A minibinder on the helices of a Prochlorococcus acyltransferase

We start with an 86-residue minibinder that lays its first two helices against a largely helical, hydrophobic surface of a phospholipid/glycerol acyltransferase from Prochlorococcus. The structures are generated by a model, and every effect on binding is predicted from them rather than measured.

The target, possibly one domain of the protein: MPLLHREKKICLGVDPFWSRLAMVATQDIALNNFFRRRIVIGGENLPLSGSVVLAPTHRSRWDALMLTMAAGRRITNRDCRYMVTRSEMRGVQGWFLNRLGCFPIDQGRPSLTTLRYAVDLLISSQQLVVFPEGKINRLGEPVKLKKGLIRLAQLASNKGLEIKIVPVGLAYSDVIPKFYGSASICFSKPIIISRDFKQPTNDFNIELSKSMRSAEQSALLAVGRR

The starting binder: QDDDDDDFFDFDDDNMVVYILVSMQKVMVKMAADNDNPSEVLEKLKPFSAFIKYFAKNSSGKDSKILKIMLKIMESAMEYYEKKKQ

The binder's first helix, from Met16 to Met31, runs past target Trp62, Phe34, Ala25, Leu21 and Phe17. Its second helix, from Lys44 to Tyr54, covers target Phe17, Trp18, Val92, Trp95 and Phe96. All mutations are in the binder. Each mutant is built on, and compared with, the best design so far, which we call the reference.

We begin with Asp5→Ser + Asp7→Phe, and the modelled interaction is essentially unchanged. Both positions lie in the binder's acidic N-terminal loop, and neither holds a steady contact with the target before or after.

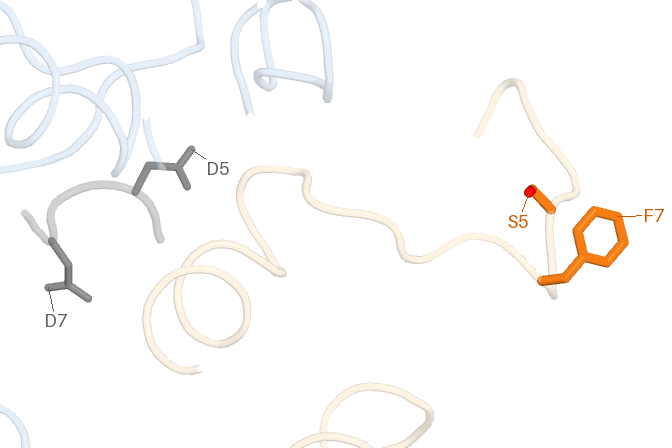
Asp5→Ser + Asp7→Phe, with no target residue near enough to draw; in close-ups, old side chains are gray, new ones orange and target residues blue. Only one of the repeated predictions is pictured each time, with dashes for its possible hydrogen bonds; only those that persist from model to model count as bonds in the text.

With Asp6→Gln + Lys44→Gly + Tyr54→Glu, the modelled interaction gets much weaker. Lys44 rests against target Phe17, whereas glycine only grazes Phe17 and Trp18. Glu54 still meets target Val92, but offers a charge in place of a ring. Position 6 stays clear of the target, so the two helix changes are the likelier causes.

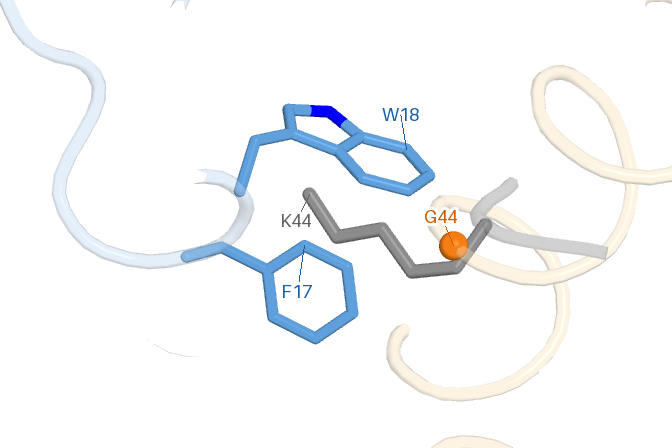
Lys44→Gly beside target Phe17 and Trp18.

Phe9→Leu + Met24→Phe + Val27→Ala makes the modelled interaction stronger. In the first helix, Phe24 keeps target Leu21 and Ala25, gives up Phe96 and adds Ala22 and Thr26. The smaller Ala27 stays on target Val24 and Ala25, while Leu9 in the loop finds target Phe179. Binder Tyr19 also gains a hydrogen bond to the backbone of target Ala30. Small target side chains plausibly leave room for a ring, though we cannot divide the credit. All three mutations enter the reference.

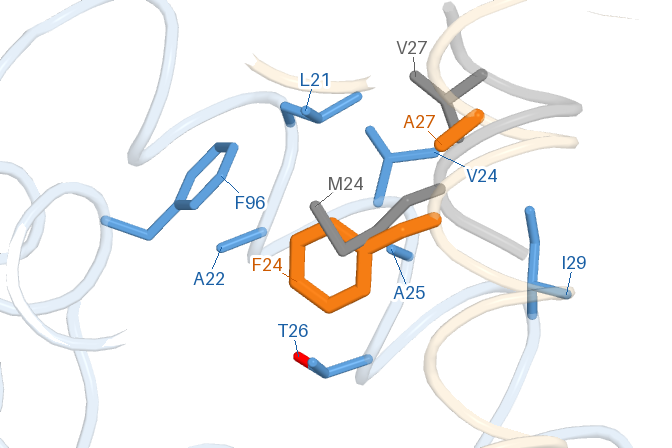
Met24→Phe + Val27→Ala among target Leu21, Ala22, Val24, Ala25, Thr26 and Phe96.

Next comes Asp7→Phe + Phe51→Leu, and the modelled interaction strengthens. Leu51, in the second helix, touches the same target residues as the ring it replaces: Val92, Gln93 and Phe96. Binder Ala27 gains target Leu21, while Met28 loses Phe17. Phe7 has no steady contact and was part of a neutral pair earlier, so a better fit of leucine is the likelier explanation. We carry both forward.

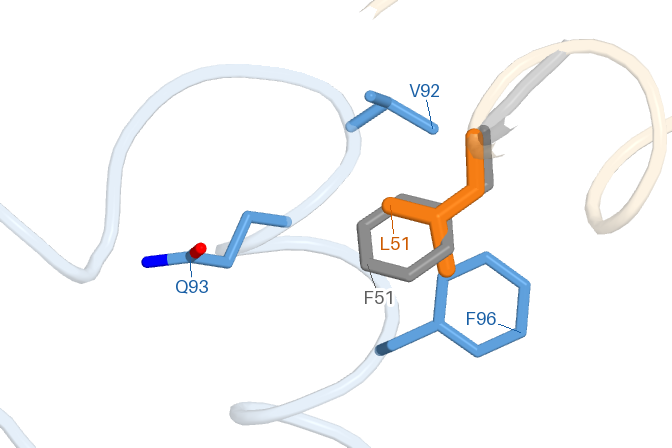
Phe51→Leu against target Val92, Gln93 and Phe96.

For Phe11→Glu + Ser23→Asn + Ala50→Asp, the modelled interaction is far weaker. Ser23 fits against target Ala25, Ile29 and Ala30. The larger asparagine loses Ala25, and neighbouring binder residues 26, 27 and 31 each give up some packing, which suggests crowding. Asp50 also puts a charge near target Val92, while position 11 remains out of steady contact.

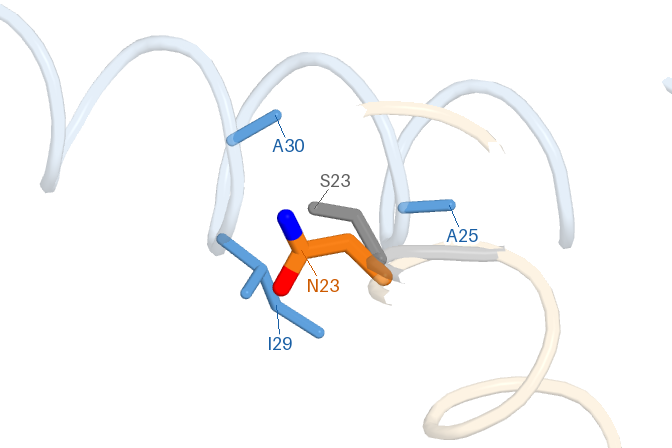
Ser23→Asn near target Ala25, Ile29 and Ala30.

Phe24→Met + Met28→Ala weakens the modelled interaction sharply. Met24 reaches target Ala25 and Phe96, but lacks the ring's contacts with Leu21, Ala22 and Thr26. One turn along, Met28 lies on target Trp18 and Leu21, where alanine hardly reaches Leu21. With less hydrophobic bulk in the middle of the interface, the binder shifts its position.

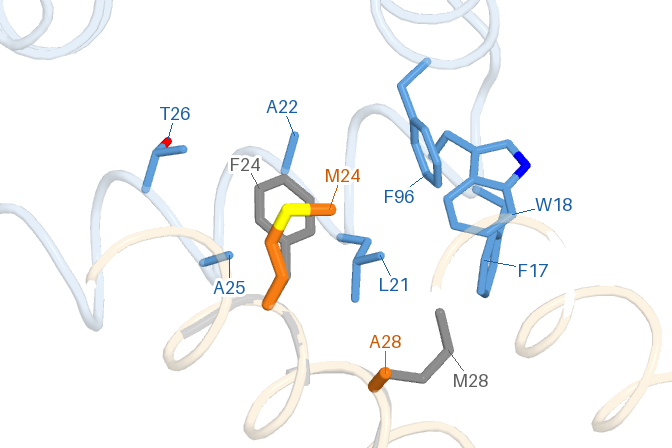
Phe24→Met + Met28→Ala, with target Phe17, Trp18, Leu21, Ala25 and Phe96.

Now take Phe24→Met + Met28→Leu: the modelled interaction stays about level with the reference. Met24 behaves as before, and Tyr19 loses its hydrogen bond to target Ala30, but Leu28 sits against target Phe17 and Leu21. This mutant differs from the previous one only at position 28, so leucine does much better there than alanine, presumably by filling the space. In this company, methionine serves at position 24.

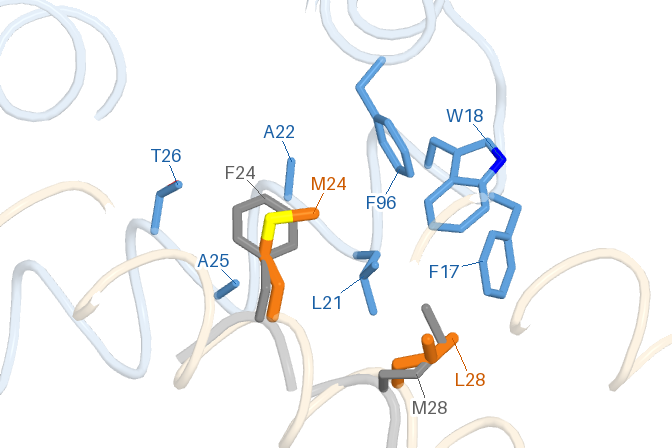
Phe24→Met + Met28→Leu, with target Phe17, Trp18, Leu21, Ala25 and Phe96.

Under Met28→Arg + Phe48→Tyr + Tyr54→Phe, the modelled interaction becomes much weaker. The model cannot place this binder reliably, so we have no new contacts to read. The other two mutations only add or remove a hydroxyl, making arginine the natural suspect: it brings a charge to where methionine meets target Trp18 and Leu21.

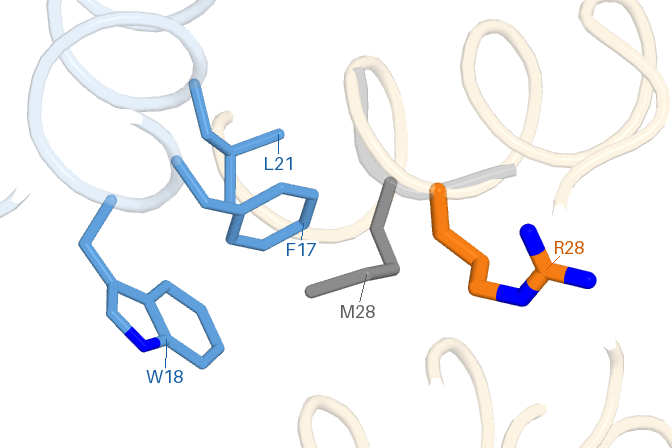
Met28→Arg laid onto the reference pose, near target Phe17, Trp18 and Leu21.

Phe11→Val + Lys26→Met leaves the modelled interaction much as it is. Val11 picks up target Phe34 from the loop, and Met26 leans on target Ile29 just as the lysine does. An added hydrophobic contact need not bring a predicted gain, and the reference stands.

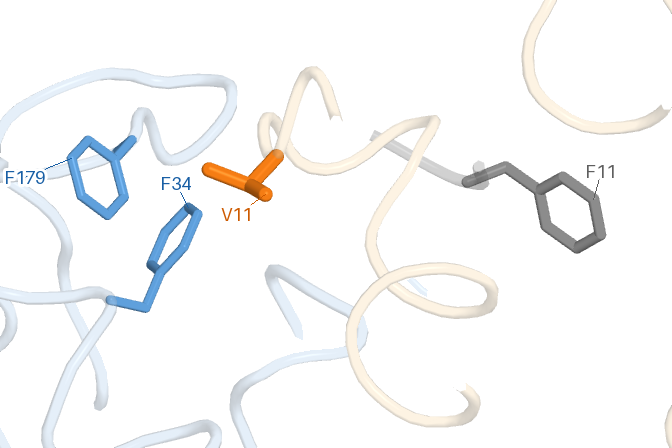
Phe11→Val with target Phe34 and Phe179.

From Asp4→Gln + Phe48→Leu + Phe55→Leu we get a weaker modelled interaction. Both phenylalanines only brush the target in the reference. Leu48 now meets target Trp18, Trp95 and Phe96, Leu55 meets Gly91, and position 4 stays free. But the binder moves, and its Ala27 loses target Leu21. Perhaps the second helix draws closer at the expense of the first.

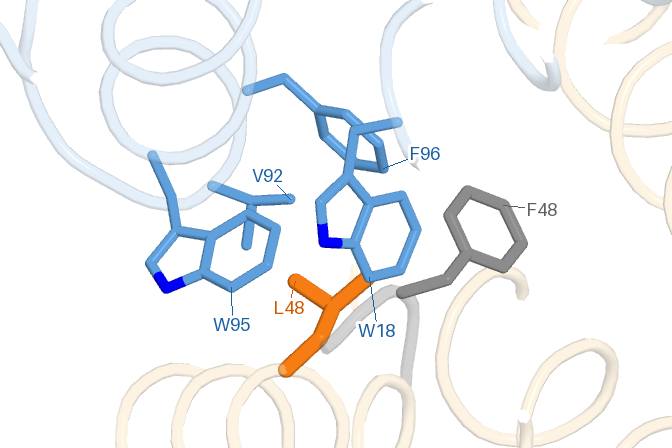
Phe48→Leu among target Trp18, Val92, Trp95 and Phe96.

The modelled interaction for Phe24→Lys + Leu51→Val is far weaker. No dependable pose emerges, so we reason from the reference. Lysine would bring a charge into the mostly nonpolar site around target Leu21, Ala22 and Ala25. Valine, shorter and less suited to a helix than leucine, might fall short of target Val92 and Phe96. Either could contribute.

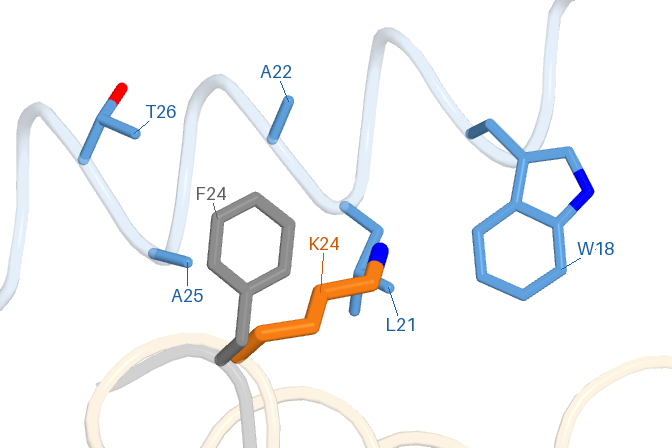
Phe24→Lys laid onto the reference pose, near target Leu21, Ala22, Ala25 and Thr26.

Pro47→Ile + Met70→Gln weakens the modelled interaction. Pro47 nestles among target Trp18, Trp95 and Phe96, and proline rings often stack well on aromatic faces. Isoleucine keeps the tryptophans but loses Phe96, and contacts elsewhere are reshuffled. Position 70, in the third helix, has no steady target contact, though glutamine could affect the binder's own fold.

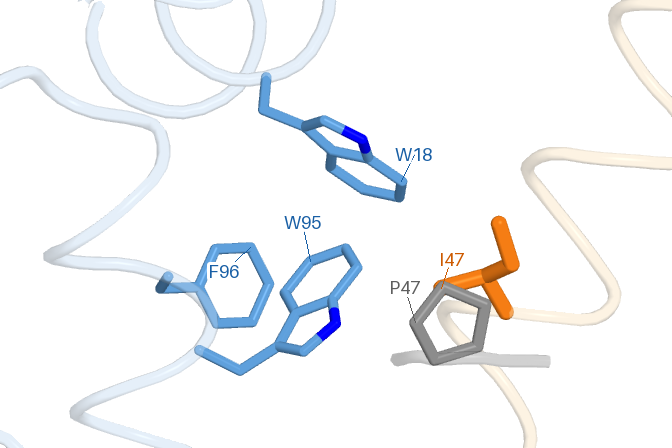
Pro47→Ile beside target Trp18, Trp95 and Phe96.

With Asp10→Gln + Phe24→Ser, the modelled interaction comes out weaker. Gln10 only skims target Arg61 and Ile136. Serine makes glancing contact with target Leu21 and Ala25, where the ring packs closely. The binder shifts, and its Tyr19 loses the hydrogen bond to target Ala30. A small polar side chain probably leaves this site underfilled.

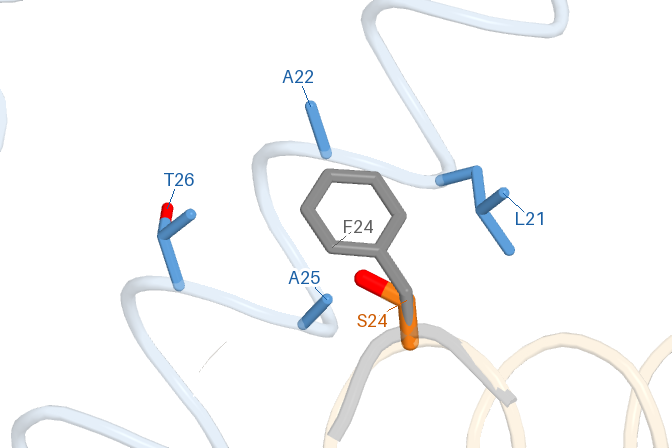
Phe24→Ser facing target Leu21, Ala22, Ala25 and Thr26.

Asp5→Glu + Tyr19→Arg + Ala50→Phe gives a weaker modelled interaction. Tyr19 packs against target Ala30, Phe34 and Trp62, and hydrogen-bonds to the backbone of Ala30 and Phe34. Arginine keeps only the packing on Phe34, and the pose changes. Glu5 stays clear of the target and Phe50 still hardly reaches Val92, so losing the tyrosine seems the main cost.

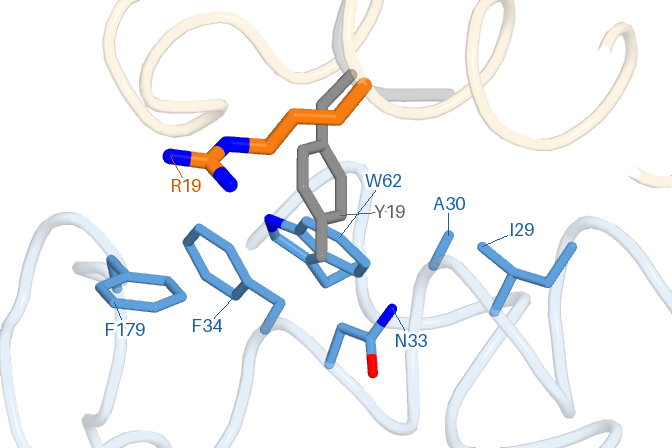
Tyr19→Arg near target Ala30, Phe34 and Trp62.

When we make Tyr19→Arg + Ala27→Tyr, the modelled interaction weakens greatly. Arg19 again retains only target Phe34. Tyr27 touches target Leu21, Val24 and Ile29 but loses Ala25, the binder moves, and its residues 20, 23 and 26 each lose a contact. The drop exceeds that of the previous mutant, suggesting that a large ring at position 27 pries the helices apart.

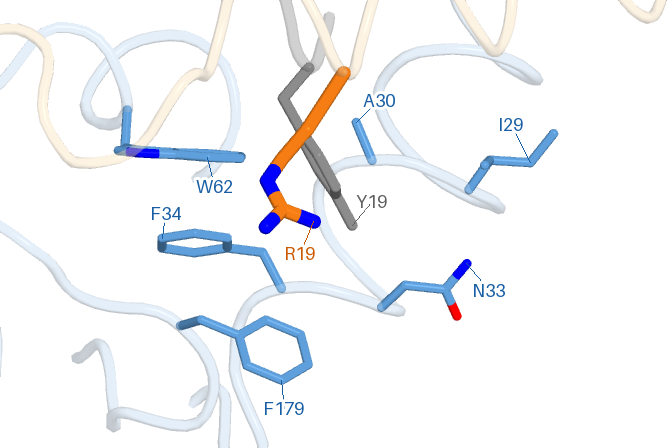
Tyr19→Arg with target Ile29, Ala30, Phe34 and Trp62.

For Asp5→Ser + Lys44→His, the modelled interaction gets stronger. Ser5 has no steady contact, and it was in the neutral pair we began with. His44 meets target Phe17 and Trp18, as lysine does in the reference, and binder Met28 regains Phe17. A compact ring may suit these aromatic neighbours better than a flexible, charged chain, although histidine is not tested alone. This mutant becomes the reference.

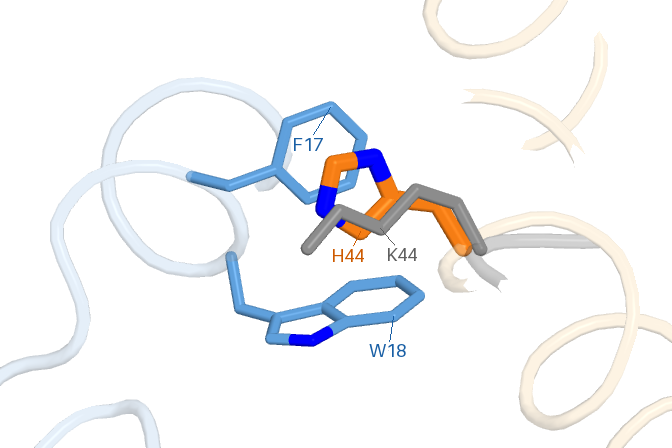
Lys44→His against target Phe17 and Trp18.

Asp6→Ser + Phe11→Arg makes no real difference to the modelled interaction. Where Asp6 only grazes target Glu88, Ser6 packs against it and forms a backbone hydrogen bond. Arg11, like the phenylalanine, just brushes target Arg61, while binder Asp10 and Asp12 gain contacts. The loop may be too mobile for these additions to count, and we keep the reference.

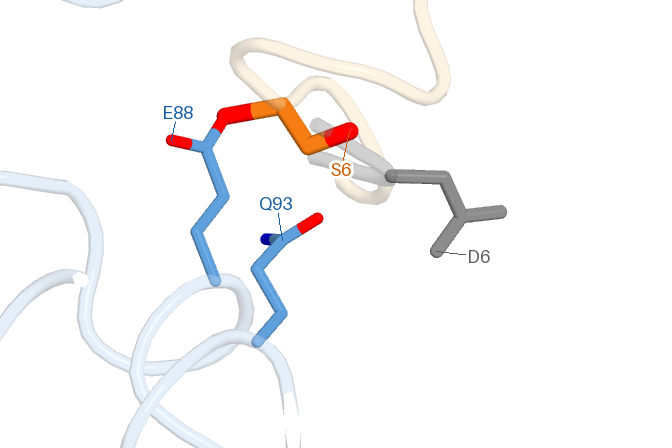
Asp6→Ser near target Glu88 and Gln93.

With Ser5→Ala + Phe48→Trp, the modelled interaction holds steady. Position 5 still has no lasting contact. Trp48 settles against target Phe96, which phenylalanine only brushes along with Trp18. There appears to be room for the larger ring, but no predicted advantage.

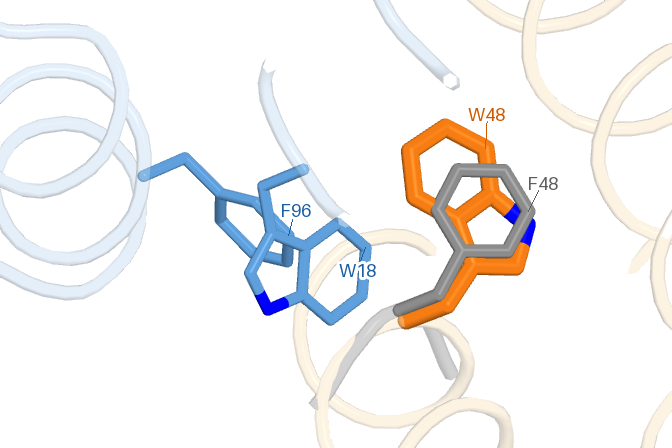
Phe48→Trp beside target Trp18 and Phe96.

The best design overall is therefore the reference carrying Asp5→Ser + Asp7→Phe + Phe9→Leu + Met24→Phe + Val27→Ala + Lys44→His + Phe51→Leu. Its interface is predicted with confidence, and its modelled interaction is far stronger than that of the starting design.

Its sequence: QDDDSDFFLDFDDDNMVVYILVSFQKAMVKMAADNDNPSEVLEHLKPFSALIKYFAKNSSGKDSKILKIMLKIMESAMEYYEKKKQ

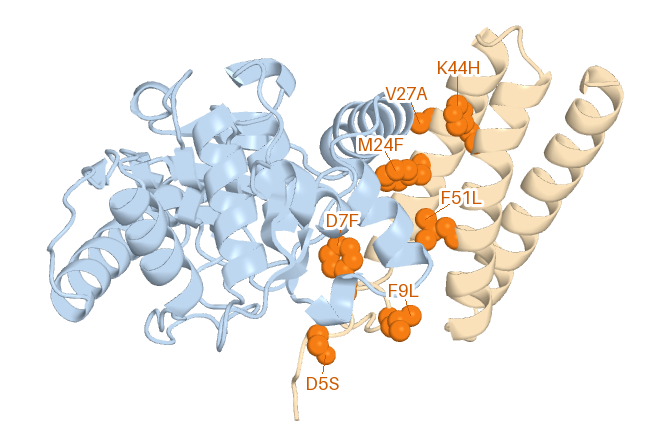
The final complex, with the target pale blue, the binder pale orange and the side chains that differ from the start as orange spheres.

So what does this target want? Remembering that the mutations came in groups, the predictions favor a closely fitted, mostly nonpolar face on two helices. On the first, they favor tyrosine at 19, which both packs and hydrogen-bonds around target Ala30 and Phe34. Positions 24 and 28 call for sizeable hydrophobic side chains over the stretch from target Phe17 to Thr26: phenylalanine with methionine, or methionine with leucine. Small residues suit 23 and 27, where the helix passes close to target Ala25. Met16 and Met31, never varied, complete this face.

On the second helix, the predictions favor histidine at 44 and proline at 47 against the target's aromatic rings, phenylalanine or tryptophan at 48, and leucine at 51 on target Val92 and Phe96, with Tyr54 alongside. They argue against charges at 19, 24 and 28, against very small residues at 24, 28 and 44, and against crowding at 23 and 27. Extra contacts from the N-terminal loop offer little predicted benefit by themselves, so the fit of the two helices comes first.